Student: The target is the acetyltransferase (GNAT) domain-containing protein from Chitinimonas taiwanensis.
Target sequence: MFASPMSLTLARFTPADLAAARSLTLAALHSTAYLSPGEIDALLEHCCANYAQCMAEGDAHLFLKCLQGDEMVGLMLVKAYWNLAELYIRPASQGSGAGQALLAQALLQCRTRSPRGHLRANASRNAEGFYRRHGFVDFPLAQSLPYGCVPLVYPFD
Starting nanobody, numbered straight along the chain: QVQLVETGGGLVQPGGSLRLSCAASGFGAIIFLMGWARQVPGKGLEWVSYIFGGSPPVYQDSVKGRFTISRDNAKSTVYLQMNSLKPEDTAVYYCATWYFVGEVWTVKESWGQGTQVTVSS

Folding the sequences together gives this model.
């Protein structure tokens, strides 16, 4: 559905954002139907460690937040400008355009900086349609991904 | 600010065709989504078709195979070719864009004034 547009701002992630990112990630993980509480806890701690590590590595990565007013409604981490490792939208903000805005920035900034000539994403079951609608196609892998994730790629040119 | 001008609406018989045009103007904006939404009587506003970045077009299921969106980047214009029109396609059609405003990456939207499409025998 083409949702009613709203004023959103994208900005670079800072260390001050880590607490909000944890809260947002937890909300997004709880919104899934296929993860157990133990899996949510493990994934949350993994994501938060990854956020902190990538902040420490600075400009090596594209790490953005999406704000509506003062509230973080989305975040995106593209490792080394080719590996779209995290894209989380607050459940109440699904359909707001935040995911599309974050992805559009990834495409703009990574087109010339990706060392692979593409963006790679391992799409969760509930995000597969979003990626495919926005130009991602199958990326062949020999092995199955955990949690039923689908390996996808956005080729540049 | 992006300004949008729509043309091409009108009255047609069922099975007929119309072509909508939307010309975009505005400097300092990076448009990342451009397309068409419609206001069907008795329903809310719904998307019809859009182009995101350089990706293939996206279509609402009810119009796939009948409508074709295209873009002329040289003219900053998007078109909606509507074939095999049905009475349920009767609506006000709006061109819409989402775009970034440079330095702060603010996401903005612009809408055209709307153009009426009426399909009736």
């Amino acid at each position: 559905m083409f949702a009613s547009p709203m004023s959103l701002t994208l900005a670079r992630f800072t260390p001050a954002d880590l607490a909000a990112a944890r809260s947002l990630t937890l909300a997004a993980l709880h919104s899934t139907a296929y993860l157990s509480p133990g899996e949510i806890d493990a994934l949350l701690e993994h994501c938060c460690a990854n956020y902190a590590q990538c902040m420490a590595e600075g400009d090596a990565h594209l790490f953005l937040k999406c704000l509506q007013g003062d509230e973080m409604v989305g975040l995106m981490l593209v490792k080394a400008y080719w590996n779209l490792a995290e894209l989380y939208i607050r459940p109440a903000s699904q359909g707001s355009g935040a995911g599309q805005a974050l992805l559009a920035q990834a495409l703009l900034q990574c087109r010339t900086r990706s060392p692979r000539g593409h963006l790679r994403a391992n799409a969760s079951r509930n995000a597969e349609g979003f990626y495919r609608r926005h130009g991602f196609v199958d990326f062949p892998l020999a092995q199955s991904l955990p949690y039923g994730c689908v390996p996808l790629v956005y080729p540049f040119d | 600010q992006v300004q949008l001008v729509e043309t091409g609406g009108g009255l047609v018989q069922p099975g007929g065709s119309l072509r909508l045009s939307c010309a975009a103007s505005g400097f300092g904006a990076i448009i990342f989504l451009m397309g068409w939404a419609r206001q069907v009587p008795g329903k809310g506003l719904e998307w019809v078709s859009y182009i995101f970045g350089g990706s293939p077009p996206v279509y609402q299921d009810s119009v796939k195979g009948r409508f074709t969106i295209s873009r002329d980047n040289a003219k900053s214009t998007v078109y909606l070719q509507m074939n095999s029109l049905k009475p349920e396609d009767t609506a006000v059609y709006y061109c819409a864009t989402w775009y970034f405003v440079g330095e702060v990456w603010t996401v903005k939207e612009s809408w055209g004034q709307g153009t009426q499409v009426t399909v009736s025998s």

Tutor: Every structure and every binding effect we discuss is a computational prediction, not a laboratory measurement.

Student: The first mutant carries F to A at position 32, in CDR1, and T to I at position 106, in CDR3. Should this pair be avoided?

Tutor: Yes, predicted binding drops sharply, so the parent stays as it is. In the parent, the binder's F32 lies against Q100, A101 and A104 on a target helix, while T106 only grazes L8 and T9. With both substitutions, the model settles on no reliable placement for either residue. Alanine is much smaller than phenylalanine, so lost contact with the helix is a likely factor, but the pair was tried together and the blame can't be divided.

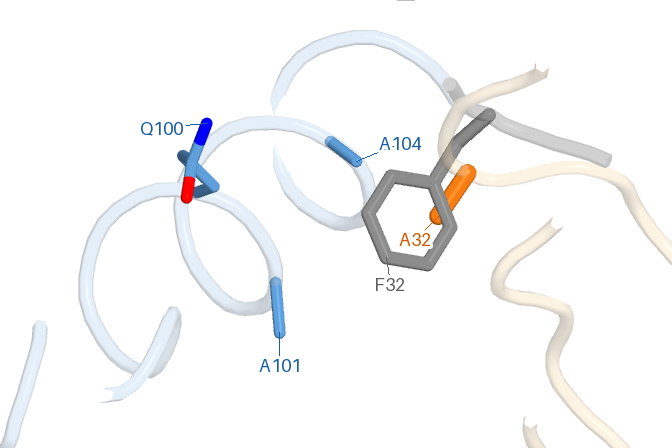
Close-up of F32A near the target's Q100, A101 and A104, with the old side chain gray, the new one orange and the target's residues blue. In every panel, a dashed line is a polar contact in that particular model; the discussion ignores those that don't recur across predictions.

Student: Next come F to Y at position 32, and F to W at 52 and G to T at 54, both in CDR2. Up, down, or flat: predicted binding after these three?

Tutor: Down, plainly, and the parent is kept. The new residues don't look bad locally. W52 keeps F52's contacts with the target's Q100, L103, A104, L107 and H134 and adds a hydrogen bond to the backbone of Q100. T54 gains a hydrogen bond to Y154, and Y32 loses only Q100. The losses are elsewhere: the binder's Y50 gives up its hydrogen bond to H134, and W98 leaves G97 and Q100. Perhaps the bulkier side chains shift their neighbours, but no single substitution can be singled out.

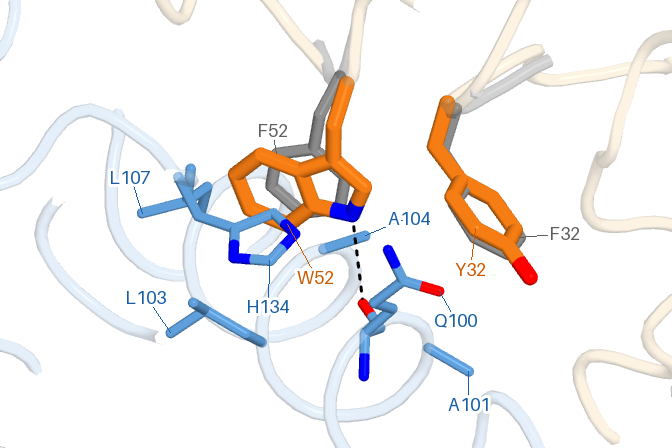
Close-up of F52W and F32Y near the target's Q100, A101, L103, A104, L107 and H134.

Student: Take F to L at position 52 alone. If we make it, do we lose affinity?

Tutor: No, we're predicted to gain some, and L52 is carried forward in the new parent. Leucine touches less of the target than phenylalanine did, keeping Q100, L103 and H134 but leaving A104 and L107. Around it, though, Y50 now also rests on H134, S55 gains a hydrogen bond to Y154, and P56 meets G135. W105 loses R12. The smaller side chain may let its CDR2 neighbours settle closer. As this is a lone substitution, the gain is its own.

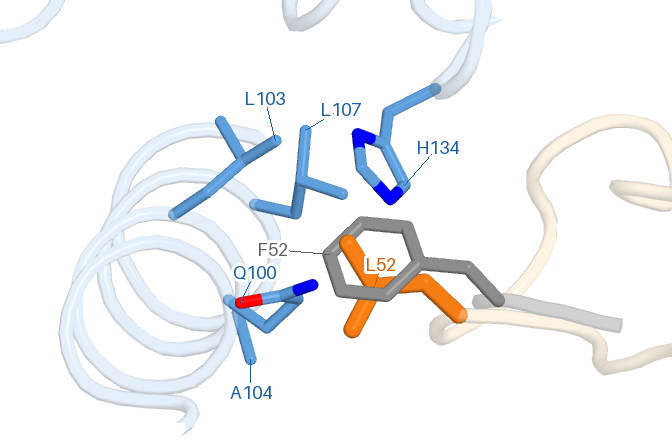
Close-up of F52L near the target's Q100, L103, A104, L107 and H134.

Student: On that parent, we try F to W at position 32 and Y to T at position 50 in CDR2. Should they be avoided?

Tutor: Yes, predicted binding falls a long way, and the parent is unchanged. Before, F32 sat on the target's A101 and A104, and Y50 both hydrogen-bonded to H134 and lay against it. Afterwards neither residue has a dependable modelled position. Threonine is far smaller than tyrosine, so it probably can't cover the same ground, though W32 may share the fault.

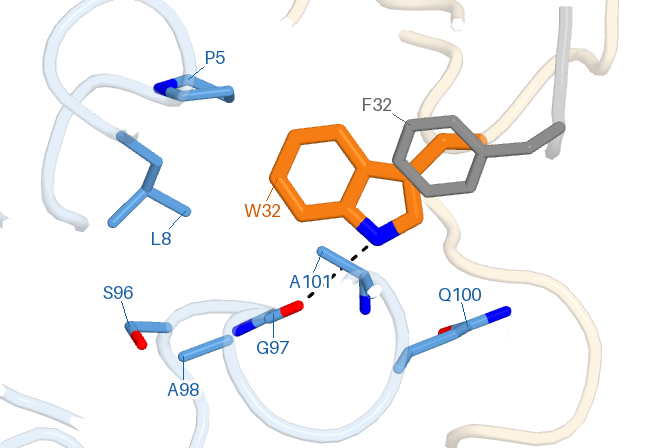
Close-up of F32W near the target's P5, L8, S96, G97, A98, Q100 and A101.

Student: Now F to N at position 32 with S to N at position 55 in CDR2. Up, down, or flat?

Tutor: Down, and by a large margin in the predictions; the parent stands. The parent's S55 hydrogen-bonds to the backbone of the target's H134 and to Y154, while F32 covers the two helix alanines. The model can't place either asparagine with confidence. A polar side chain is a poor match for A101 and A104, which may explain part of the fall, but S55N could matter as much.

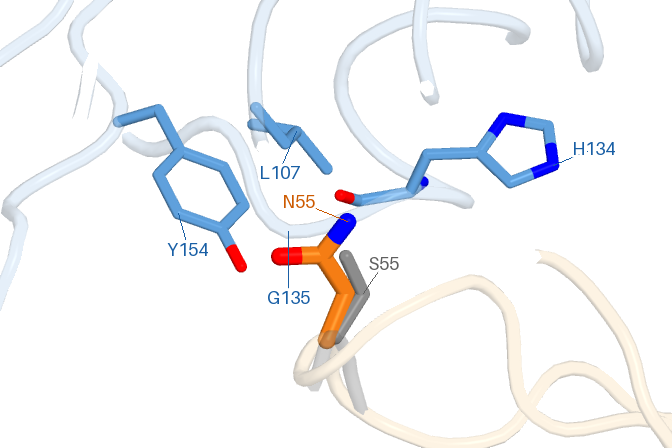
Close-up of S55N, laid onto the earlier design's pose, near the target's L107, H134, G135 and Y154.

Student: The next mutant has G to A at position 54, S to V at 55 and F to H at 100, in CDR3. Do we lose affinity?

Tutor: Yes, a great deal is predicted to go, and none of the three is kept. G54 hardly meets the target's Y154, but S55 supplies two hydrogen bonds, and F100 is surrounded by L10, A101, A104, Q105 and L108. All three replacements lack a trustworthy pose. Valine's side chain can't hydrogen-bond as serine's does, which is one likely cost among several.

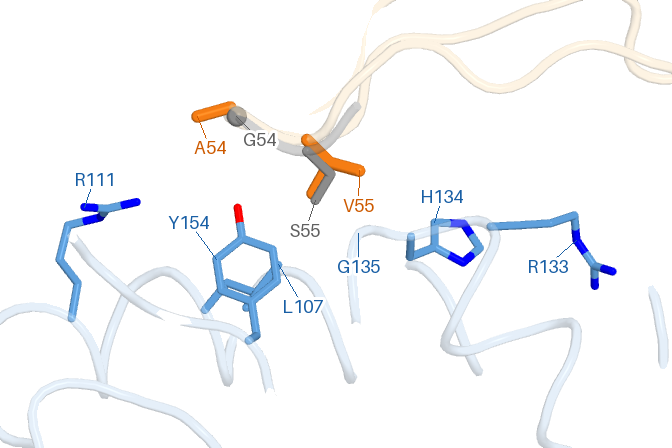
Close-up of S55V and G54A near the target's L107, R111, R133, H134, G135 and Y154.

Student: Three CDR3 substitutions now: W to R at position 98, W to I at 105 and E to Q at 109. Should they be avoided?

Tutor: No, together they improve predicted binding, and all three are carried forward. R98 swaps packing on the target's G97 for a hydrogen bond to Q100, and Y50 gains one to Q100 too. I105 keeps the backbone pairing with L10 and its packing there, but gives up A11, L64 and Q105. V104 loses its own backbone bond to L10. Position 109 makes little contact before and no steady contact after. The polar arginine suiting a polar glutamine may be what helps, but the trial doesn't separate the three.

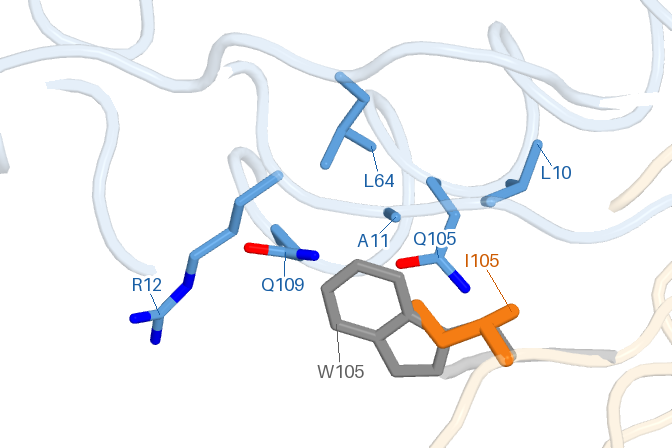
Close-up of W105I near the target's L10, A11, R12, L64, Q105 and Q109.

Student: With I105 in the parent, we make Y to F at position 50 and I to L at position 105. Up, down, or flat?

Tutor: Down, heavily, in the predictions, so both are dropped. L105 holds everything I105 had with L10 and adds the target's Q105. F50, however, loses the hydrogen bonds to Q100 and H134 and just brushes Q100, while S55 loses its bond to Y154. Phenylalanine lacks tyrosine's hydroxyl, so suspicion falls on position 50, without proof.

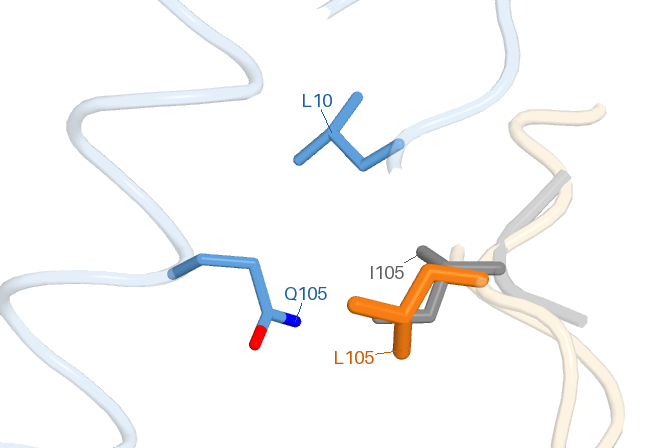
Close-up of I105L near the target's L10 and Q105.

Student: What about Y to F at position 50 with F to W at position 100? Do we lose affinity?

Tutor: Yes, the predicted loss is large, and the parent remains. Y50's two hydrogen bonds and F100's place among L10, A101, A104, Q105 and L108 are both at stake, and neither new residue is modelled reliably. Tryptophan may be too large for a spot that phenylalanine fills, but Y50F was present here as well.

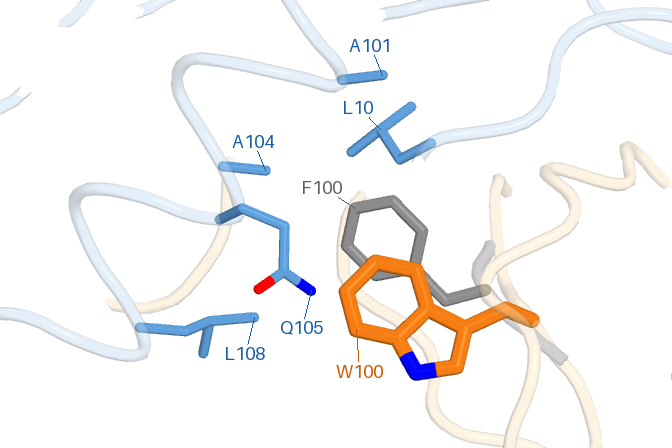
Close-up of F100W near the target's L10, A101, A104, Q105 and L108.

Student: Then I to F at position 30 in CDR1, P to R at 56 in CDR2 and F to G at 100. Should we avoid them?

Tutor: Yes, predicted binding drops far below the parent, which is kept. There are gains: F30 meets the target's L108 more fully, and R56 hydrogen-bonds through its backbone to Y154 and through its side chain to the backbone of P155. Against that, G100 has no steady contact, and S55 loses its hydrogen bonds to H134 and Y154. Glycine has no side chain to replace the phenylalanine ring, which probably weighs heavily, though three substitutions are mixed here.

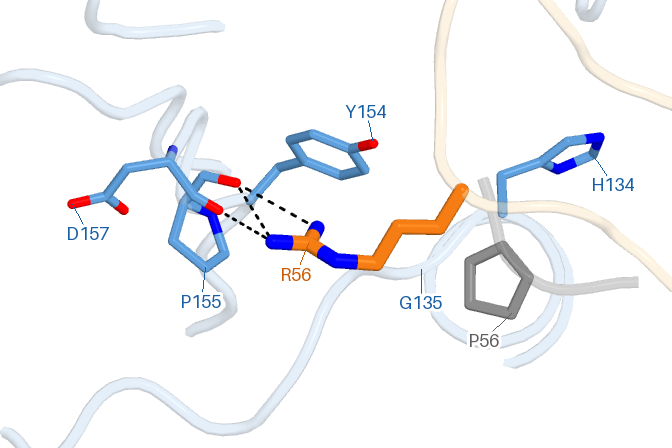
Close-up of P56R near the target's H134, G135, Y154, P155 and D157.

Student: Next, Y to S at position 50 and V to I at position 107 in CDR3. Up, down, or flat?

Tutor: Down, again by a wide predicted margin, with no change to the parent. I107 keeps V107's backbone pairing with the target's L8 and adds contact with L10 and A101. S50 loses the bonds to Q100 and H134 and lies against F2 instead. Serine has a hydroxyl but is much smaller than tyrosine, so it may simply not reach.

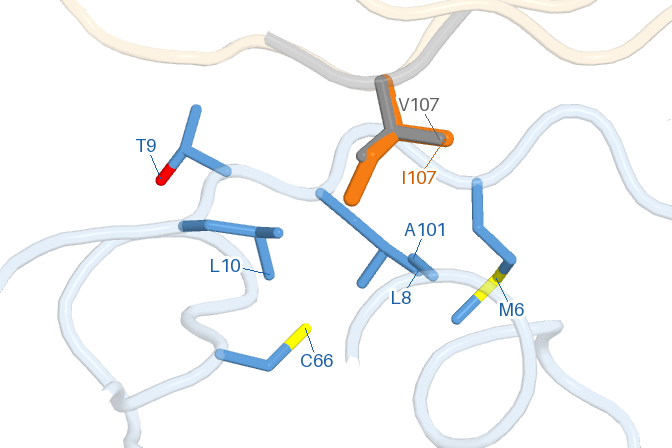
Close-up of V107I near the target's M6, L8, T9, L10, C66 and A101.

Student: Now G to D at position 54 and I to W at position 105, which restores the starting residue there. Do we lose affinity?

Tutor: No, the prediction is a gain, and both join the parent. D54 forms a salt bridge with the target's R111, where glycine had scarcely met Y154. W105 keeps the pairing with L10 and regains A11, L64 and Q105. L52 gives up Q100. Opposite charges at position 54 are a plausible source of the gain, but W105 may contribute too.

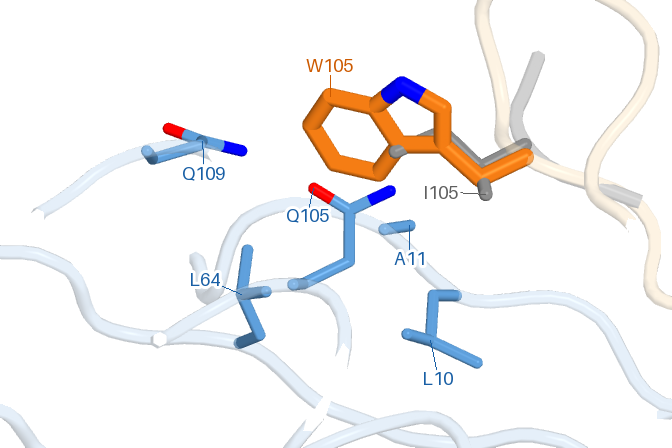
Close-up of I105W near the target's L10, A11, L64, Q105 and Q109.

Student: In CDR3, R to Y at position 98 and F to P at position 100. Should this pair be avoided?

Tutor: Yes, predicted binding falls steeply, and the parent stays. R98's hydrogen bond to the target's Q100 and F100's broad contacts can no longer be seen, since neither new residue has a dependable pose. Proline is smaller and not aromatic, so it is unlikely to fill phenylalanine's place; Y98's share is unknown.

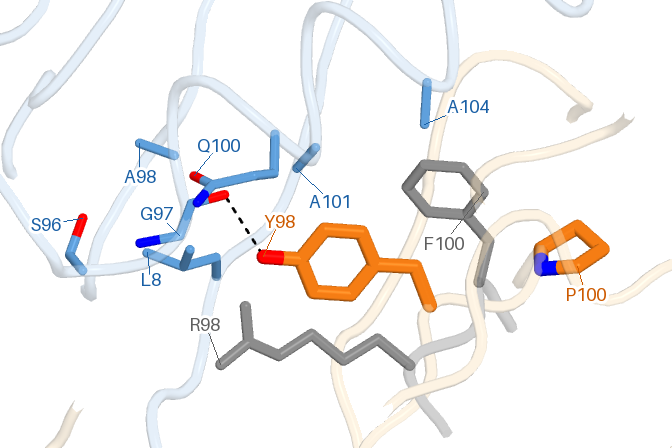
Close-up of R98Y and F100P near the target's L8, S96, G97, A98, Q100, A101 and A104.

Student: L to I at position 52, on its own: up, down, or flat?

Tutor: Down, plainly, in the predictions, so L52 remains. I52 still touches H134 and picks up Q100, but leaves L103. Y50 loses its hydrogen bond to Q100, and W105 its contact with A11. The two side chains are equally large and greasy, so their different branching is the likely cause.

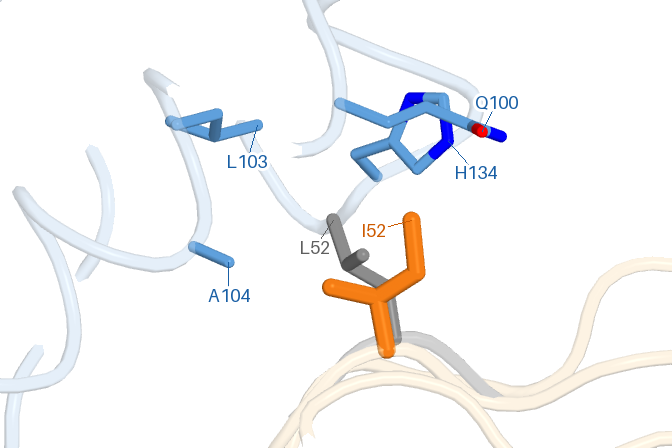
Close-up of L52I near the target's Q100, L103, A104 and H134.

Student: And L to Q at position 33 in CDR1, with V to Y at 107 and Q to Y at 109? Do we lose affinity?

Tutor: Yes, a large loss is predicted, and all three are discarded. L33 and Q109 only skim the target's Q100 and F2, whereas V107 packs on L8 and pairs with its backbone. None of the new residues is placed reliably. The much bulkier tyrosine at 107 may disturb that edge, but the contacts can't settle it.

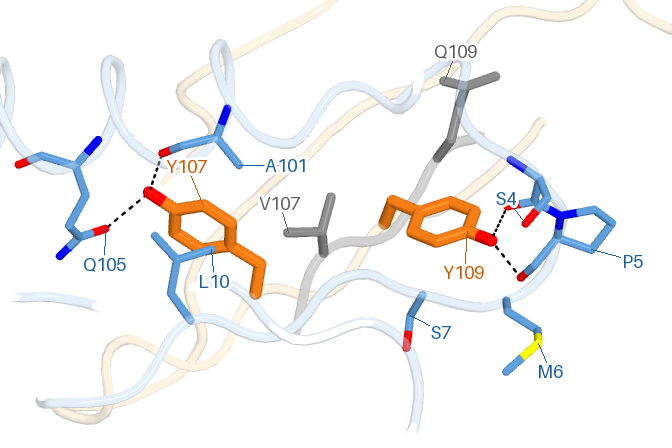
Close-up of V107Y and Q109Y near the target's S4, P5, M6, S7, L10, A101 and Q105.

Student: Which design comes out on top?

Tutor: The parent we have just kept, predicted to bind far better than the start. It differs by L52, D54, R98 and Q109.
Best design: QVQLVETGGGLVQPGGSLRLSCAASGFGAIIFLMGWARQVPGKGLEWVSYILGDSPPVYQDSVKGRFTISRDNAKSTVYLQMNSLKPEDTAVYYCATRYFVGEVWTVKQSWGQGTQVTVSS

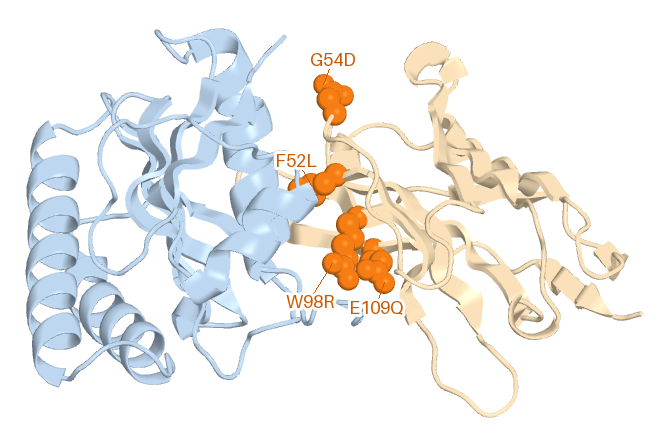
The whole complex, with the target pale blue, the binder pale orange and the side chains that differ from the start as orange spheres.

Student: So what does this target want from a binder?

Tutor: The predictions favor an aromatic, greasy core against the target's helix: F32 on A101 and A104, and F100 among L10, A101, A104, Q105 and L108. Every replacement tried at either position came with a loss, though always in company. Position 50 favors tyrosine, large and able to hydrogen-bond to Q100 and H134; F, T and S all appeared in much weaker mutants, again never alone. Position 52 gives the clearest lesson, because leucine beat phenylalanine and isoleucine lost to leucine, each as a single change.

Around that core, polar partners seem to help. Keep S55 for H134 and Y154, an acid at 54 for R111, and arginine at 98 for Q100, remembering that D54 and R98 arrived with other substitutions. Along the strand edge, V107 pairs with L8 and residue 105 with L10; tryptophan at 105 covers the most surface, yet isoleucine also featured in an improved mutant, so that preference is soft. What to avoid, on these predictions, is shrinking F100 or Y50, putting a polar residue at 32, or judging a substitution by its own new contacts while its neighbours lose theirs.